Student: The target is an SCP domain-containing protein from Cytophagia: MRFSKYFLLITLFLSVGTSLNAQRKWNDKYYEELNDNNFRSFKLFKERIDLDDVDYKVLNAAIFFITNEARIEKGIAPVSYQSNLEIMAWNHSVEMGKEDFFDHINKKDKKRSTPEQRAVLAGITNPSISENIAAVGGIYFGSYLELADHMVDKWIQSPPHAKTLYSEDVIQLGCGAYYYKGVWQGNKAIWKQGDGFWLTTQNFQSFAEIVSEKSKDSAPSK

The starting design is a 92-residue minibinder: MTEIEKVAKPMLDSKNLSDEEIKDLAEVYEEFAENLVKFGKIELSEEDKLEFASWLSMEIEDFETAKDAIKYLKENEKRLLEEYLKLFKRPR

Modelled complex:
């Protein structure tokens, strides 16, 4: 029967289906599927940021891959993704925005004071933590990749941050960024001219792979 | 203590900097503010100078010593001034 030319509809459907399948959500398995050679072409990283509906998992992953790109370019071993590190980094960035401070030490919540305490709250039982933080404001970027490039470049340009980022002792990484919409009251002089600002944390684990329990802290939301 | 020193001290207290180190940083912040005026062809109120000093303190938060922070600031002055001018000139 010549209506097996309904395969033409299947062929057209496959072409359309390919375009429709380009719209997907972040999946943590992409940390294993993407690498230094292909992450910059990944569709989700190239998407425009919607400041009313930020996909933090995408942004966190973009920061992770750009960090490893920088390490590889220096001939330093890339680090592995670790989800409890992402949880602790995310929650520190949220606290800095909501509780109006910029510091490695959280003086607003005793349970979150040091990076090691935040690691324990996130379910890490053997923490050996190093940390970078950054704030970016008054600047809007088009894509997750462009914003993540800017954030990592700030660390690379700063010697003490670069020392942490290029450490040969670190083996695992999780990143957490947060967009705080509003005036940052304790630092409103810096940000009084913007609609909001970005806070970003890198947390690295050194020496031994993380042994983890269930996190008592919140995972990044979309 | 100058107004700029007062702004720098709370931002850097976690580093246990001495009063002399804070004064050294504040002198650099004053020099940078003067250069921001000249380079940006702008006027700065006293409040604007304190805003700029607070921003500079955030740029150096991970340095262990004032000496190393000052070296970084001086080596990167042009880039830092250009970055801040983008923030300062944004309309309200």
């Amino acid at each position: 029967m010549r209506f097996s030319k309904y395969f033409l509809l299947i062929t057209l459907f496959l072409s359309v289906g390919t375009s429709l399948n380009a719209q997907r959500k972040w999946n943590d398995k992409y940390y294993e599927e993407l690498n230094d050679n292909n992450f910059r072409s990944f569709k989700l990283f190239k998407e425009r940021i919607d400041l009313d509906d930020v996909d933090y998992k995408v942004l966190n992953a973009a920061i992770f891959f750009i960090t490893n790109e920088a390490r590889i370019e220096k001939g330093i071993a890339p680090v592995s993704y670790q989800s409890n590190l992402e949880i602790m980094a995310w929650n520190h960035s949220v606290e800095m925005g909501k509780e109006d401070f910029f510091d490695h030490i959280n003086k607003k919540d005793k349970k979150r004071s040091t990076p090691e305490q935040r690691a324990v709250l996130a379910g890490i039982t053997n923490p050996s933590i190093s940390e970078n933080i950054a704030a970016v404001g008054g600047i809007y970027f088009g894509s997750y990749l462009e914003l993540a490039d800017h954030m990592v470049d700030k660390w690379i340009q700063s010697p003490p941050h670069a020392k942490t980022l290029y450490s040969e002792d670190v083996i695992q990484l999780g990143c957490g960024a947060y967009y705080y919409k509003g005036v940052w009251q304790g630092n409103k002089a810096i940000w009084k001219q913007g609609d909001g600002f970005w806070l970003t944390t890198q947390n690295f684990q050194s020496f031994a792979e993380i042994v983890s329990e269930k996190s008592k802290d919140s995972a990044p939301s979309k | 203590m100058t107004e700029i020193e007062k702004v720098a001290k709370p931002m850097l207290d976690s580093k246990n900097l001495s009063d002399e180190e804070i004064k050294d940083l504040a002198e650099v912040y004053e020099e940078f503010a003067e250069n921001l005026v000249k380079f940006g062809k702008i006027e700065l109120s006293e409040e604007d100078k304190l805003e700029f000093a607070s921003w500079l303190s955030m740029e150096i938060e991970d340095f262990e010593t004032a000496k190393d922070a000052i070296k970084y600031l001086k080596e990167n002055e042009k880039r830092l001034l250009e970055e801040y001018l983008k923030l300062f000139k944004r309309p309200r």

How does it sit?

Tutor: No binder here is made or tested; structures and binding effects alike are predictions. Residues numbered above 100 are the target's, and the rest are the binder's. Binder helix 3 lies against a nonpolar patch formed by F102, W184 and I190. Nearby, E59 and E83 form salt bridges with K154, and D62 hydrogen-bonds to H104 and H161. This design is our baseline until a variant improves on it.

Student: The first variant has S to H at position 14, E to A at 51, E to L at 61 and L to I at 87. In helix 3, E51 rests against A189 and K192, while E61 meets F102 and I133 and hydrogen-bonds to H161. S14 and L87 only graze the target. Does the binder attach better?

Tutor: Yes, far better by prediction, and it becomes the baseline. A51 and I87 both reach I190, H14 grazes D103, and L61 keeps F102 and I133 without the hydrogen bond. Nonpolar side chains probably suit this patch better than glutamates, though no single substitution can take the credit.

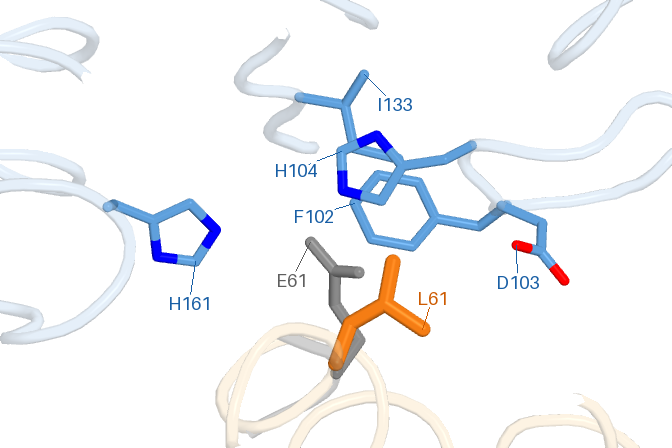
E to L at position 61 near F102, I133 and H161, with the old side chain gray, the new one orange and target residues blue. Each close-up shows one of several predicted models, with close polar atoms joined by dashes; a bond that most other predictions lack is treated as absent in the text.

Student: Y72, in helix 4, lies against S158 and P159. Would Y to W at position 72 be a gain or a loss?

Tutor: A predicted gain, and it is kept. W72 stays on P159 and hydrogen-bonds to the backbone of Q157. Its ring NH plausibly offers a better-placed donor.

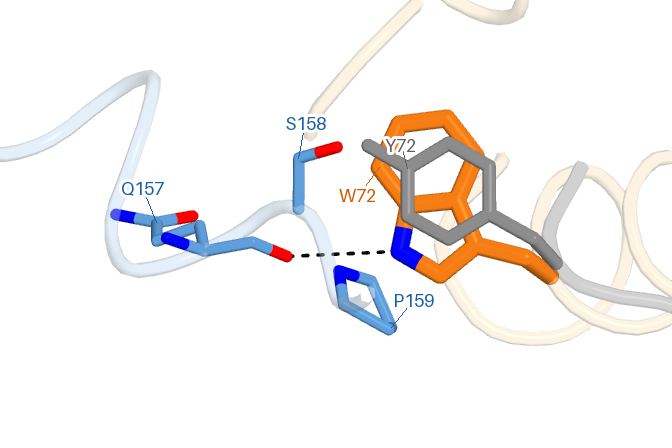
Y to W at position 72, beside Q157, S158 and P159.

Student: M58, in helix 3, contacts F102 and W184. Is binding preserved, improved or reduced by M to V at position 58?

Tutor: Greatly reduced, in the prediction. V58 retains F102 but loses W184, suggesting that valine is too short to span the patch.

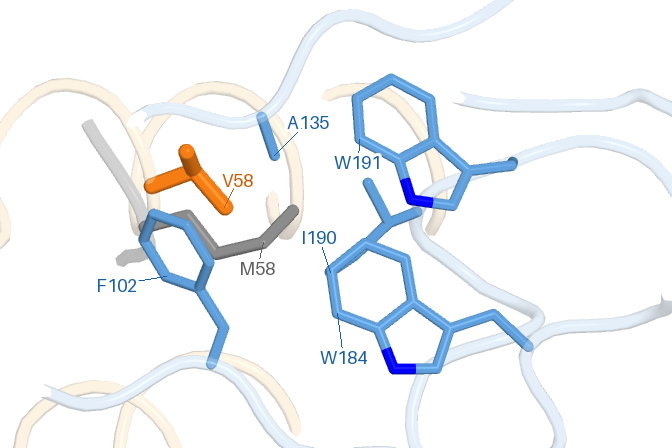
M to V at position 58, near F102, W184 and I190.

Student: D13, in helix 1, forms a salt bridge with K107. Does the variant with D to E at position 13 bind less well than the baseline?

Tutor: No, it is predicted to bind better, and carries forward. The bridge remains, and M58 picks up I190. The longer side chain may reach K107 more comfortably.

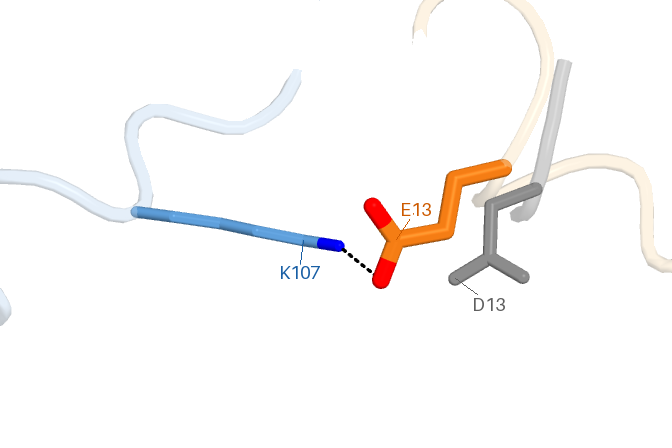
D to E at position 13, with K107.

Student: In helix 3, E47 touches A189 and E59 pairs with K154. Is E to S at position 47 with E to D at 59 neutral?

Tutor: No, the computed effect is strongly detrimental. S47 hardly reaches A189, and although D59 keeps its bridge, H14 loses a hydrogen bond to D103 and F63 leaves P159. The shorter acid might pull the binder out of place, but either substitution could be responsible.

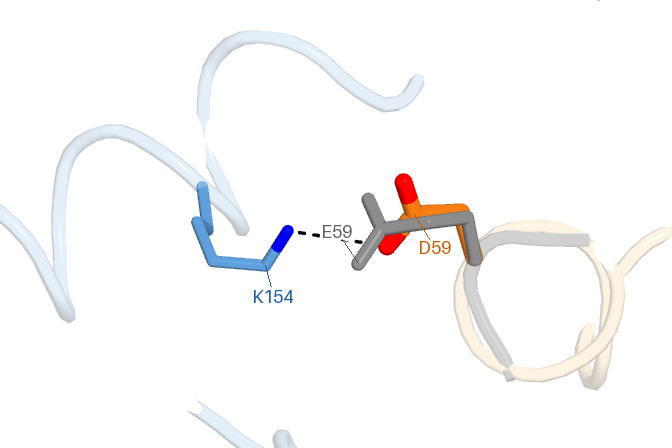
E to D at position 59, with K154.

Student: Next come T to S at position 2, H to S at 14, W to F at 55 and M to F at 58. T2 has no lasting contact, H14 bonds to D103, W55 brushes K154, I190 and W191, and M58 sits among F102, A135, W184 and I190. Does attachment improve?

Tutor: No, predicted attachment is far weaker. The variant has no reliable placement, so its contacts cannot be read. A rigid ring at 58 may fit poorly, though that substitution is not isolated.

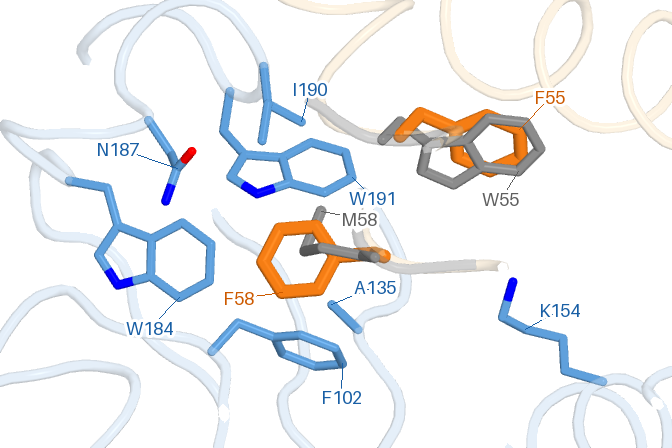
M to F at position 58 and W to F at 55 near F102, W184 and I190, with the variant laid onto the earlier design's pose.

Student: P91, in the tail, makes no regular contact. Is P to N at position 91 a gain or a loss?

Tutor: A predicted loss. N91 skims G138, W191 and D195, while I87 loses G137. Proline's stiffness may help position the neighboring residues.

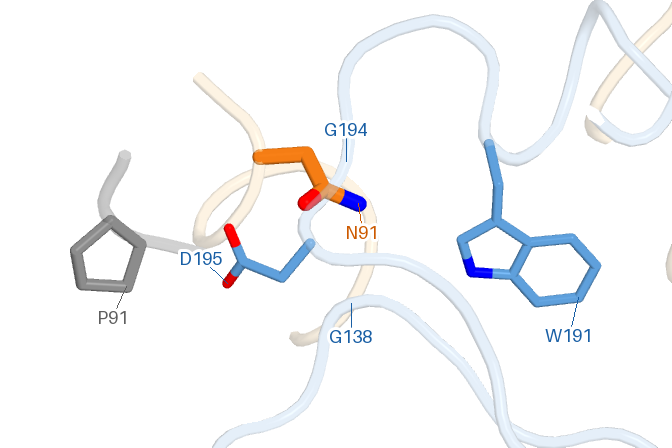
P to N at position 91 near G138, W191 and D195, with the old binder laid onto the new pose.

Student: A51 nestles against A189 and I190, while K86, in helix 4, has no steady partner. What happens to binding with A to E at position 51 and K to D at 86?

Tutor: Modelled binding is reduced. E51 keeps only A189, and D86 stays unengaged. A charge beside the nonpolar patch is the likelier cause, but D86 could contribute.

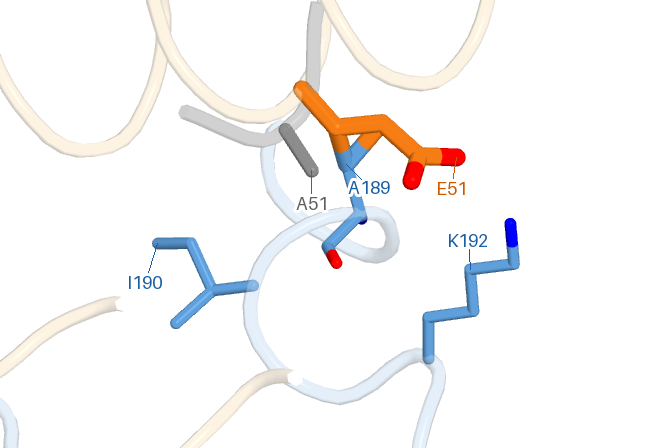
A to E at position 51, near A189, I190 and K192.

Student: E59 bridges to K154, and the tail's R92 to D195. With E to Y at position 59 and R to E at 92, does the variant bind less well?

Tutor: Yes, much less well by prediction. Y59 leans on K154 and bonds to S158 through a backbone group, while E92 merely grazes Q193. Both bridges vanish, as does the one from E83 to K154, and the lost charge pairing probably explains the drop.

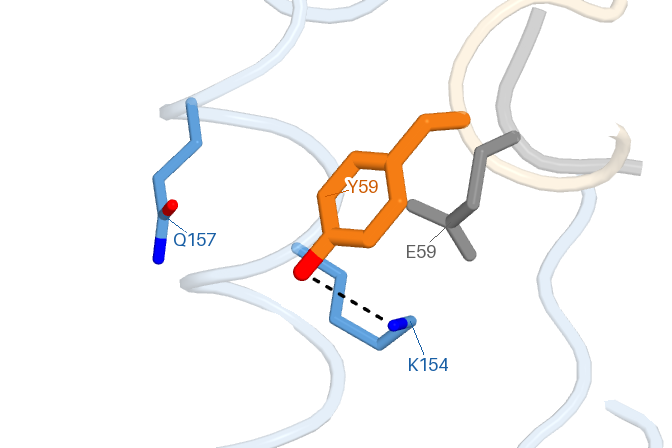
E to Y at position 59, beside K154 and Q157.

Student: Take K to I at position 15, K to F at 38, M to K at 58 and R to Y at 79. Neither original lysine holds the target, M58 occupies the nonpolar patch, and R79, in helix 4, touches Q157. Is that combination neutral?

Tutor: No, it is predicted to be very detrimental, with no dependable bound arrangement. Burying a charge at 58 is a plausible cause, though the other substitutions may matter.

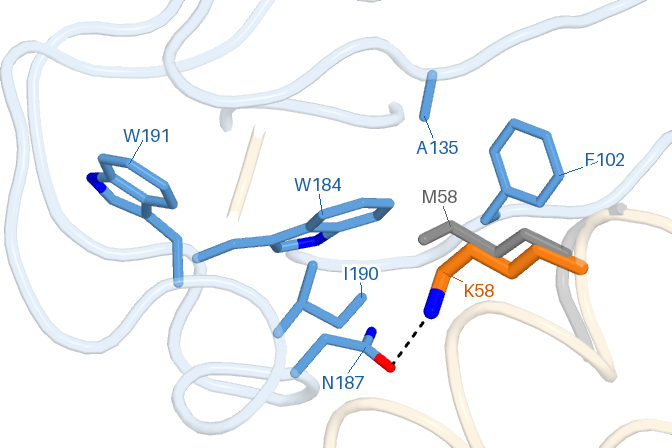
M to K at position 58, among F102, A135, W184 and I190.

Student: S54 hydrogen-bonds to N187 and touches I190, a helical turn from M58 on its patch. Does the binder attach better after S to G at position 54 and M to I at 58?

Tutor: No, it is expected to attach less well. G54 loses the hydrogen bond, and I58 trades W184 for W191. Either loss could hurt, and glycine may also loosen the helix.

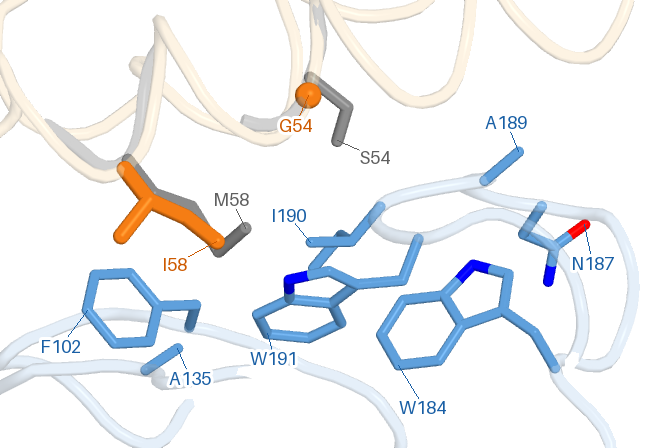
M to I at position 58 and S to G at 54, near W184, N187, I190 and W191.

Student: In helix 1, P10 has no lasting contact and H14 bonds to D103. Would P to E at position 10 with H to S at 14 be a gain or a loss?

Tutor: A computed gain, giving a new baseline. S14, the starting residue, also bonds to D103, and E10 stays free. Elsewhere, R79 gains a hydrogen bond to Q157 and M58 loses I190. Removing proline may steady the helix, but the contacts do not settle the cause.

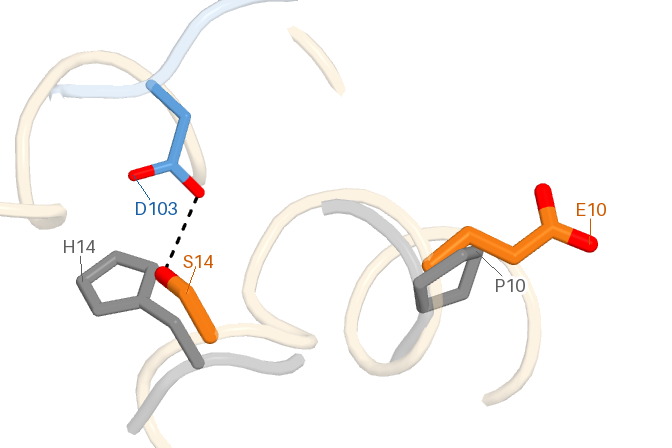
H to S at position 14 and P to E at 10, with D103.

Student: Consider A to E at position 51, L to F at 61, E to K at 83 and R to Q at 92. A51 touches A189 and I190, L61 touches F102, and E83 and R92 pair with K154 and D195 respectively. Is binding preserved?

Tutor: Predicted binding is sharply reduced, and the binder shifts. F61 meets F102, D103 and H104, but E51 makes only glancing contacts and both bridges disappear. Repulsion between K83 and K154 may be one of several causes.

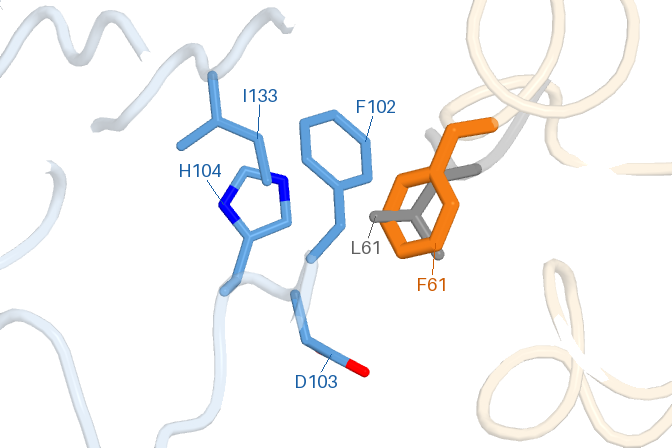
L to F at position 61, near F102, D103 and H104.

Student: What about S to E at position 54, M to F at 58, F to Y at 63 and R to K at 92? S54 bonds to N187, M58 meets F102, A135 and W184, loop residue F63 covers P159 and P160, and R92 pairs with D195. Does this variant bind less well?

Tutor: Yes, far less well in the prediction, and no trustworthy placement emerges. Larger residues at 54 and 58 may crowd the interface, but the effects cannot be separated.

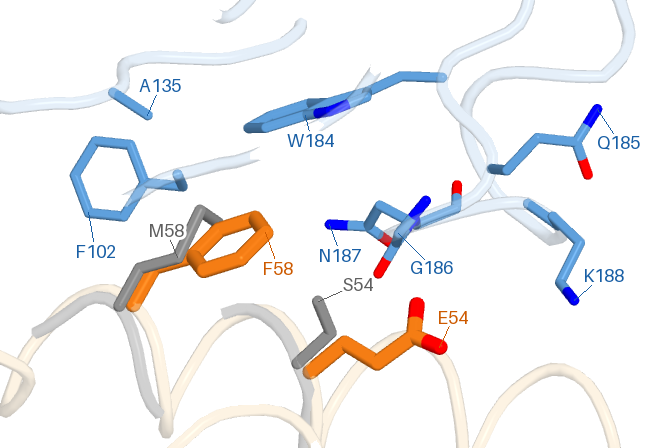
M to F at position 58 and S to E at 54, near F102, W184, G186 and N187.

Student: R90, in the tail, rests on Y140 and pairs with D195. Is R to Y at position 90 neutral?

Tutor: Yes, predicted binding is about the same, so the baseline stands. Y90 lies against I139 and Y140 and hydrogen-bonds to the backbone of I139, perhaps offsetting the lost bridge.

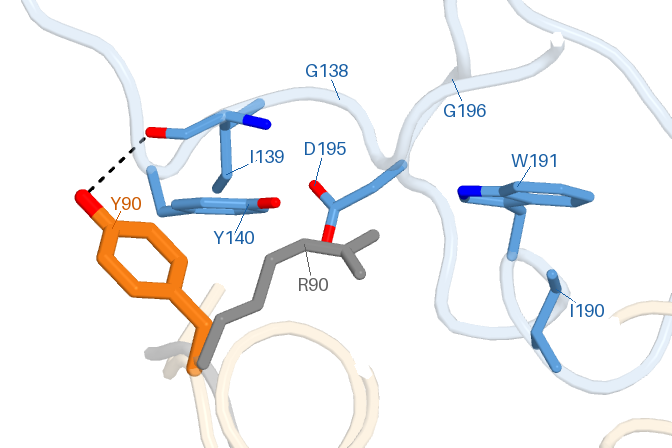
R to Y at position 90, near I139, Y140 and D195.

Student: Which design ranks highest overall?

Tutor: The one carrying E10, E13, A51, L61, W72 and I87. It has a confidently modelled interface and is predicted to bind far better than the start: MTEIEKVAKEMLESKNLSDEEIKDLAEVYEEFAENLVKFGKIELSEEDKLAFASWLSMEILDFETAKDAIKWLKENEKRLLEEYLKIFKRPR

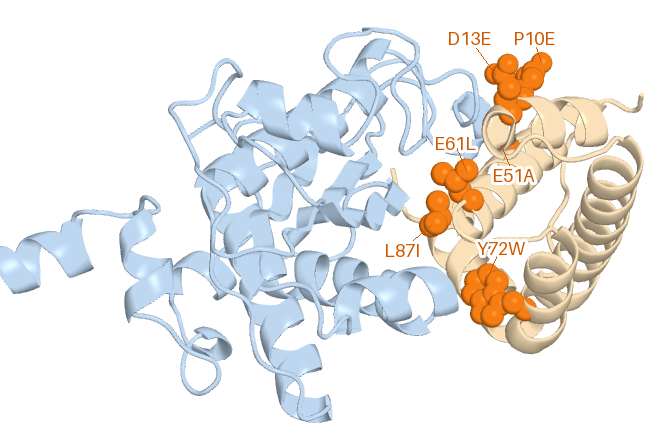
The final complex, with the target pale blue, the binder pale orange and side chains that differ from the start as orange spheres.

Student: What does this target want from a binder?

Tutor: The predictions favor a nonpolar center, with methionine at 58 spanning F102 and W184. Small A51 and aliphatic L61 and I87 support it, though their gain comes as part of a group. Around them, the favored design has tryptophan at 72 bonding to Q157, hydrogen bonds from S54 and D62, and complementary charges: E13 for K107, E59 and E83 for K154, and R92 for D195. Position 90 accepts arginine or tyrosine.

The predictions disfavor valine at 58 and asparagine in place of P91. Less certainly, because those substitutions come in combinations, they also disfavor other replacements at 58, glutamate at 51, replacing S54, and shortening or removing the acids facing K154.